Designing an antibody Fv against a Cellvibrio japonicus nucleoside phosphorylase

The target is pyrimidine/purine nucleoside phosphorylase: MFKVNEYFDGAVKSIAFQTETLPATVGVMAKGSYEFGTSQKEYMTVVSGSLTVVLPGSDKAETFTQGQTFIVEANQRFNVTADVESSYLCCYE

The starting Fv is: VH: QVQLQQSGPRLVRPSQTLSLTCAISGDSISGSLHWWSWIRQSPSRGLEWLGRTGNFILVFNDYAVSVKSRITVNPDTSRNQFTLQLNSVTPEDTALYYCARQAFKGLKLDIWGQGTLVTVSS VL: QSALTQPASVSGSPGQSITISCTGTSSDIGRYNYVSWYQQHPDKAPKVLLYEVSKRPSGVSSRFSGSKSGNTASLTISGLQAEDQADYHCSSFGSGSQLVFGGGTKLTVL

The predicted pose of the binder on its target:
Amino acid sequence: MFKVNEYFDGAVKSIAFQTETLPATVGVMAKGSYEFGTSQKEYMTVVSGSLTVVLPGSDKAETFTQGQTFIVEANQRFNVTADVESSYLCCYE
Amino acid sequence: QVQLQQSGPRLVRPSQTLSLTCAISGDSISGSLHWWSWIRQSPSRGLEWLGRTGNFILVFNDYAVSVKSRITVNPDTSRNQFTLQLNSVTPEDTALYYCARQAFKGLKLDIWGQGTLVTVSS
Amino acid sequence: QSALTQPASVSGSPGQSITISCTGTSSDIGRYNYVSWYQQHPDKAPKVLLYEVSKRPSGVSSRFSGSKSGNTASLTISGLQAEDQADYHCSSFGSGSQLVFGGGTKLTVL
């Protein structure tokens, strides 16, 4: 019924679902550093923990905690460090 | 049709807490994938975003740096509304206060309340 | 003080085009392509005209267009009409998950 995604040998997992407005995933990340690619625009909101992100085209890292949102455009690559075990909501467009 | 209806006092004394309520009709604060924001407007500063709340896994809050030490924005799912509390007000907090729905798509403030003019004075 | 800078006022004649600027920094307008514009008539709440720099919500006239270059966004209103007389506000999403606004521009249609 629900789609489950796994990345990085299971260090990152997410479950896909449909909201009233956008398709979405809820995911978890083990403490660690990851590089992600996007095929769609992503609105990322931290649910718990802390993500330190280097957005596409930026050399500056920025840290996001619970309730904070960052955006990555489609067809980009970006780096994420989960400073602690973290969870997120991602909405796609 | 989504509407936002504001209520709350129009006069608050310095050092007290400013409290406003925004009631939602035509949409649901619970499970809805929207942010619910407070914005204020004054002649000296124009529009100023204060913060937002969301209730779509957990209750989330995100506040403007300028007020984060004094502000609380909370959803009330039983009444389908959300509130603003701003502590320790001064005359500089005198403004026209708006609530608004904020879409994830484009982060636009697409539905606004009618506005509440709050005066902070002795 | 507003985080984004707009001219305090602009004016134009019916049928003409005008442009309103909105200047920020690399932390807001320069960080994302998430600029919105709001129209506010006297004693009314703001209404969204544009989002994501140049996108129009359903029901907004194509006379309203938007653009961005570097840290400056622009709203252009073509074919000015009397009902366009209002205040115009820009906003931008930025660093730290913050939403920031300009100081507003009063448009007078002469």

The site is a surface of β-strands where the target's Y43, V47, I71, L89 and C91 offer largely nonpolar contacts, alongside polar Q66, Q68 and T69 and charged K41, E62 and E93. Binder residues carry the label VH or VL, and unlabelled residues belong to the target. Numbering runs sequentially along each chain.

All structures and effects here come from a predictive model, and real binding may differ. Each round mutates the template, meaning the best design so far, and is judged against it.

1. Problem: VH L33, in CDR-H1, rests against the target's T19 and C91. What does VH L33K do? Solution: The mutant is predicted to bind far worse, so the starting design remains the template. The model cannot place it reliably, which leaves its contacts unknown. A plausible cause is the cost of putting a charge where leucine covers uncharged surface.

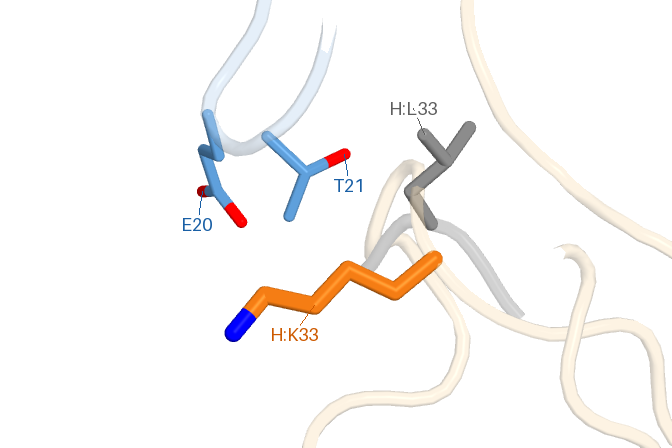
VH L33K is shown with the old binder overlaid on the new pose, the old side chain in gray, the new one in orange, and target E20 and T21 in blue. The close-ups each come from a single predicted structure, whose polar contacts are dashed; the text follows the consensus of the predictions, so the two can differ.

2. Problem: VH F60, in CDR-H2, lies against V47, Q66 and G67. How does VH F60L fare? Solution: Predicted affinity rises sharply, and the mutant becomes the template. Leucine keeps the same partners, while VH R52 gains hydrogen bonds to T69 and the G67 backbone. VH F104 reaches L89 as VH I57 leaves it, and VH L107 loses I71. The smaller side chain probably lets the surrounding loops settle more comfortably onto the strands.

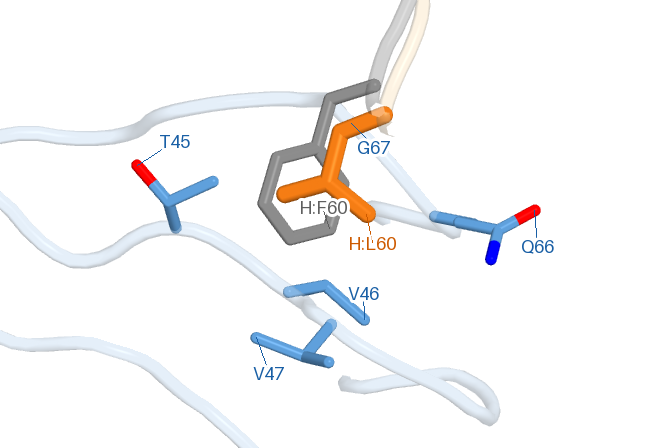
VH F60L is shown with target T45, V46, V47, Q66 and G67.

3. Problem: VH Q102, in CDR-H3, makes no lasting contact with the target. What follows from VH Q102L? Solution: Predicted affinity is about the same, and the template stays. Leucine also finds no partner, which may explain the indifference. The VH R52 hydrogen bonds and the contact of VH F104 with L89 disappear, suggesting that these alone do not account for the gain in round 2.

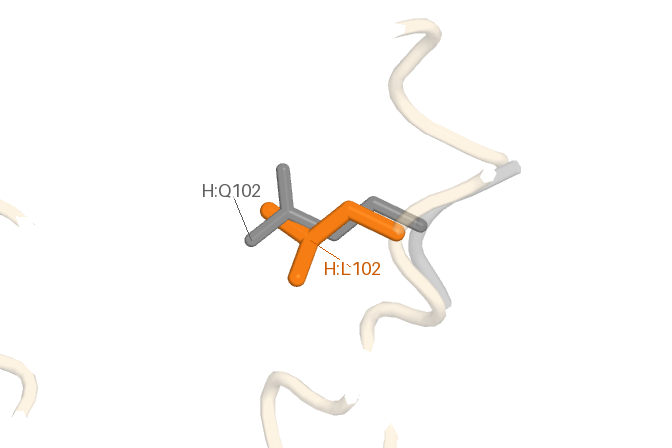
VH Q102L is shown with no target residue near enough to draw.

4. Problem: VL R31, in CDR-L1, forms a salt bridge with E62. What happens with VL R31H? Solution: This design is predicted to bind more tightly and takes over as the template. Histidine hydrogen-bonds to E62, while some polar contacts elsewhere lapse, including the salt bridge from VH K105 to E93. A compact partner may suit E62 better than a long, flexible one, though the contacts do not clearly explain the gain.

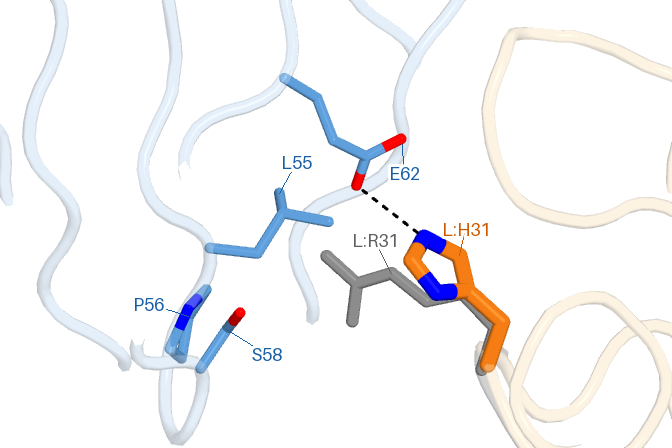
VL R31H is shown with target L55, P56, S58 and E62.

5. Problem: In CDR-H2, VH I57 touches V26 and VH L58 touches V47. VH K108 in CDR-H3 has no stable partner, and VL S95 in CDR-L3 grazes E62. What do VH I57G, VH L58F, VH K108T and VL S95R do together? Solution: Predicted affinity falls, and the set is dropped. VH G57 and VH T108 make no lasting contact, while VH F58 covers V26 and V47. VL R95 forms a salt bridge with E62 and a hydrogen bond to the A61 backbone, but sits near the positive K60. Glycine may loosen CDR-H2, or charge repulsion may interfere, but this round cannot single out a cause.

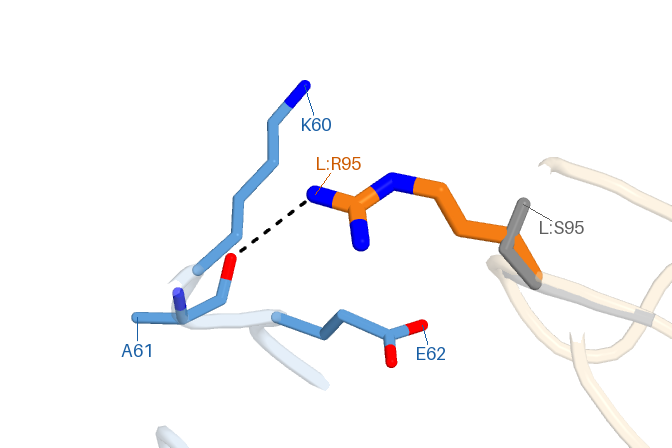
VL S95R is shown with target K60, A61 and E62.

6. Problem: VH L58 sits against V47. What does VH L58F do alone? Solution: Predicted affinity hardly moves, so the template is kept. Phenylalanine still contacts V47, which apparently accepts either hydrophobic side chain. This mutation by itself therefore does not explain round 5.

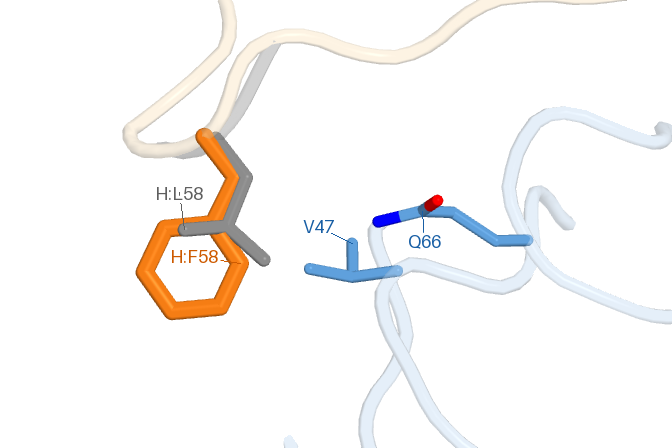
VH L58F is shown with target V47 and Q66.

7. Problem: VH G54, in CDR-H2, has no consistent target contact. What is the effect of VH G54L? Solution: The mutant is predicted to bind about as well and is not adopted. Leucine only brushes L89. Nearby, VH F56 gains F17 and V26, but VH I57 loses V26, and VH R52 and VH L60 lose G67. These shifts may roughly cancel.

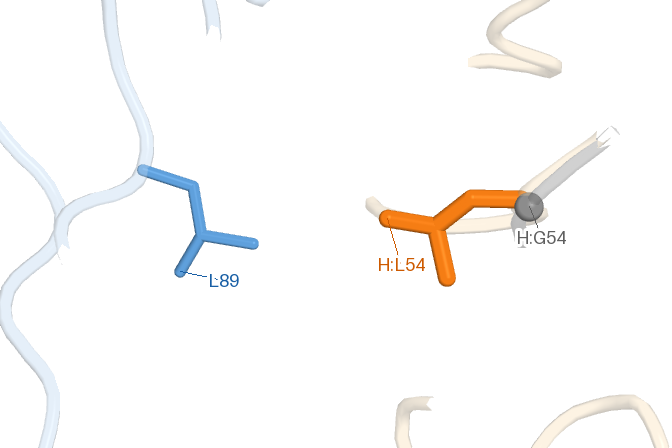
VH G54L is shown with target L89.

8. Problem: VL Y32, in CDR-L1, lies on L55 and I71 and hydrogen-bonds to the I71 backbone. How does VL Y32F compare? Solution: It is predicted to bind more weakly, so tyrosine stays. Phenylalanine keeps L55 but loses both interactions with I71. The hydrogen bonds from VL H31 to E62 and from VL Y34 to K41 also vanish. In this template, the hydroxyl probably helps position the whole loop.

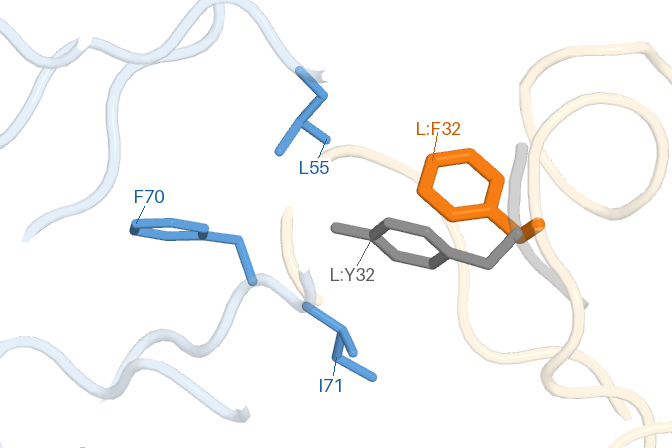
VL Y32F is shown with target L55, F70 and I71.

9. Problem: VH H34 in CDR-H1 skims T21, VH G54 has no regular partner, and VH L58 touches V47. VL Y34 in CDR-L1 contacts K41, Y43 and I71 and hydrogen-bonds to K41 and E73. What comes of combining VH H34Y, VH G54L, VH L58F and VL Y34A? Solution: Predicted affinity increases slightly, and all four enter the template. VH Y34 rests on T21, VH L54 grazes L89, VH F58 holds V47, and VL A34 only just reaches I71. VL E52 gains a hydrogen bond to Y43, while VL Y32 gains F70 but loses its bond to the I71 backbone. New contacts may offset the removal of VL Y34, but no single mutation can be credited.

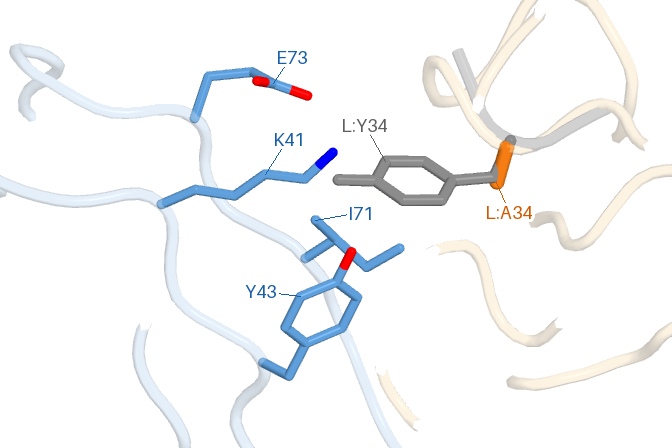
VL Y34A is shown with target K41, Y43, I71 and E73.

10. Problem: VL S97, in CDR-L3, touches Q68 and hydrogen-bonds to the T69 backbone. What does VL S97N change? Solution: Predicted affinity decreases, and serine is retained. Asparagine makes the same contacts, but the framework residue VH D62 loses Q68 and VH F56 loses L89. The larger amide may nudge the Fv out of position, although its own contacts reveal no defect.

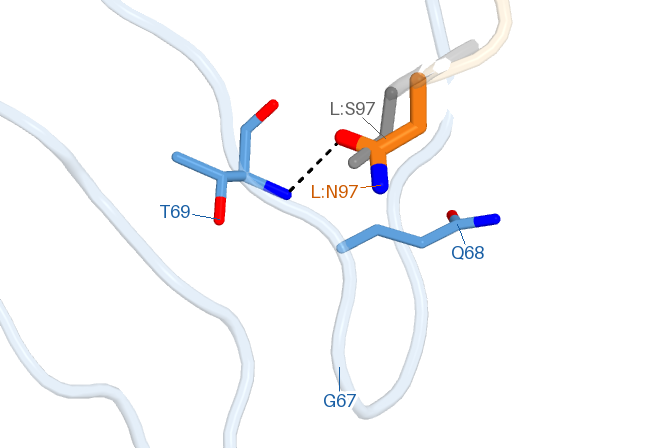
VL S97N is shown with target G67, Q68 and T69.

11. Problem: VH K105, in CDR-H3, lies along L22 and E93. How does VH K105I perform? Solution: There is little change in predicted affinity, and the template stands. Isoleucine keeps both partners and adds Y43, which VH F104 loses. Since lysine's salt bridge lapses in round 4, the position may now contribute mainly through packing, which either side chain can supply.

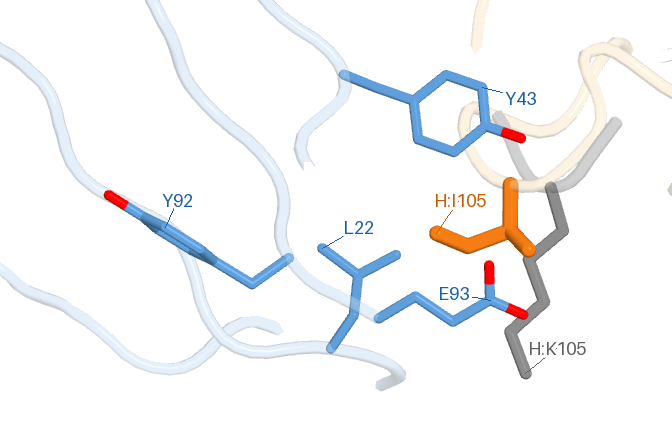
VH K105I is shown with target L22, Y43, Y92 and E93.

12. Problem: VL S95 makes only glancing contact with E62. What does VL S95R do on its own? Solution: Predicted affinity stays roughly level, and the mutation is left out. Arginine lies against E62 and forms a salt bridge, whose benefit may be spent on shedding water and ordering a flexible side chain. For round 5, suspicion shifts toward VH I57G, VH K108T or the combination, though the template differs here.

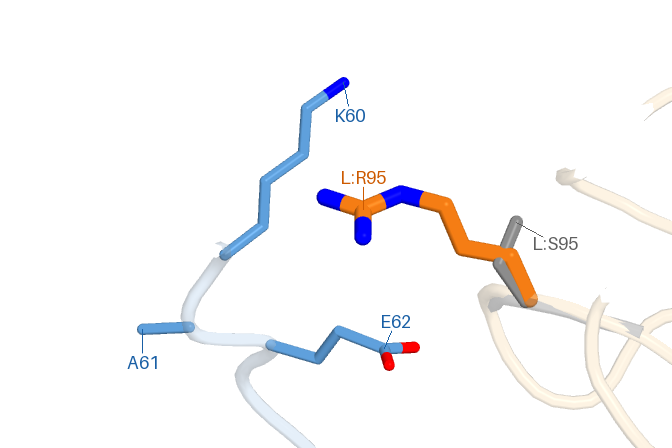
VL S95R is shown beside target K60, A61 and E62.

13. Problem: VH Y34 touches T21, VH F58 touches V47, VH L107 in CDR-H3 touches Y43, and VL Y32 covers L55, F70 and I71. What results from VH Y34H, VH F58V, VH L107W and VL Y32V together? Solution: The design is predicted to bind about as tightly as the template, which remains in place. VH H34 and VH V58 make only faint contacts, and VL V32 keeps just I71, while VH W107 spans Y43 and T69. VH F56 also gains V26 and V47. Added packing may balance the losses, so a tyrosine at VL 32 appears dispensable in some settings.

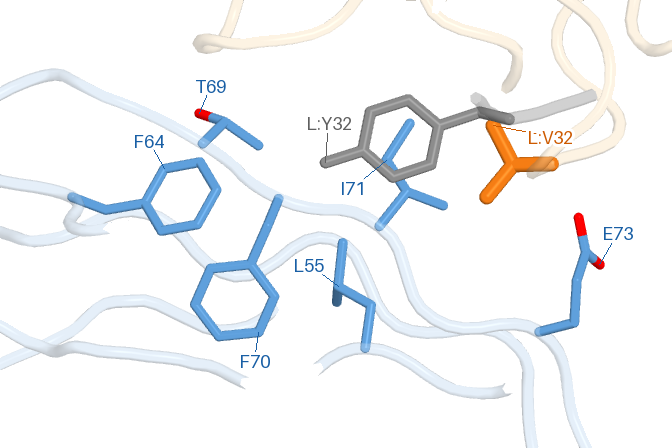
VL Y32V is shown with target L55, F64, T69, F70, I71 and E73.

14. Problem: VH L60 contacts V47, Q66 and G67. What does VH L60Y bring? Solution: The mutant is predicted to bind worse, and leucine stays. Tyrosine keeps V47 and Q66 but not G67. VH F58 comes off V47, and VH F104 and VH L107 come off Y43. Together with round 2, this suggests that an aromatic ring here is too bulky for the neighbouring loops to sit well.

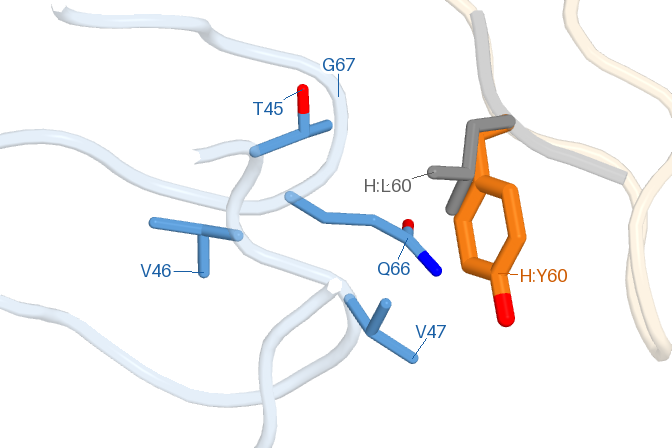
VH L60Y is shown with target T45, V46, V47, Q66 and G67.

The best design is the template from round 9, carrying VH H34Y, VH G54L, VH L58F, VH F60L, VL R31H and VL Y34A. It is predicted to bind far better than the starting Fv, and its interface is modelled with confidence.

Its sequence is: VH: QVQLQQSGPRLVRPSQTLSLTCAISGDSISGSLYWWSWIRQSPSRGLEWLGRTLNFIFVLNDYAVSVKSRITVNPDTSRNQFTLQLNSVTPEDTALYYCARQAFKGLKLDIWGQGTLVTVSS VL: QSALTQPASVSGSPGQSITISCTGTSSDIGHYNAVSWYQQHPDKAPKVLLYEVSKRPSGVSSRFSGSKSGNTASLTISGLQAEDQADYHCSSFGSGSQLVFGGGTKLTVL

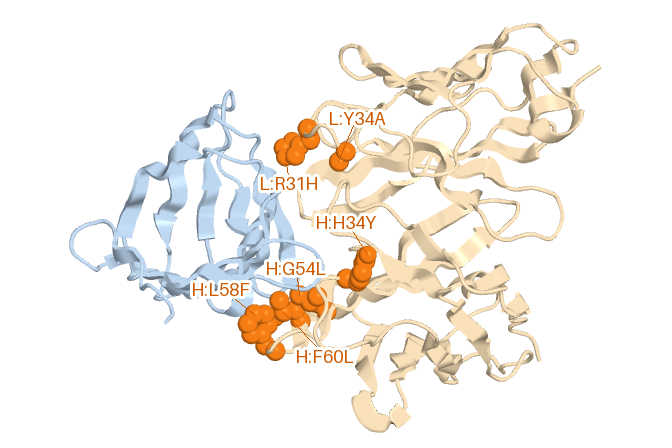
The whole final complex shows the target in pale blue, the binder in pale orange, and the side chains that differ from the start as orange spheres.

Against this target, the predictions favor hydrophobic cover for the strands. VH F56 lies on F17 and L89, VH F58 and VH L60 on V47, VH F104 on Y43, L89 and C91, and VL Y32 and VL F93 on I71. The clearest preferences are for leucine over an aromatic ring at VH 60 and for leucine over lysine at VH 33. VH 54, VH 58, VH 102 and VH 105 tolerate the alternatives tried.

At the polar contacts, the predictions favor compact hydrogen-bonding side chains: histidine at VL 31 for E62 and serine at VL 97 for the T69 backbone. They argue against enlarging VL 97 to asparagine, or removing the VL Y32 hydroxyl while it bonds to the target. An extra salt bridge to E62 brings no predicted gain, so fit appears to matter more here than added charge.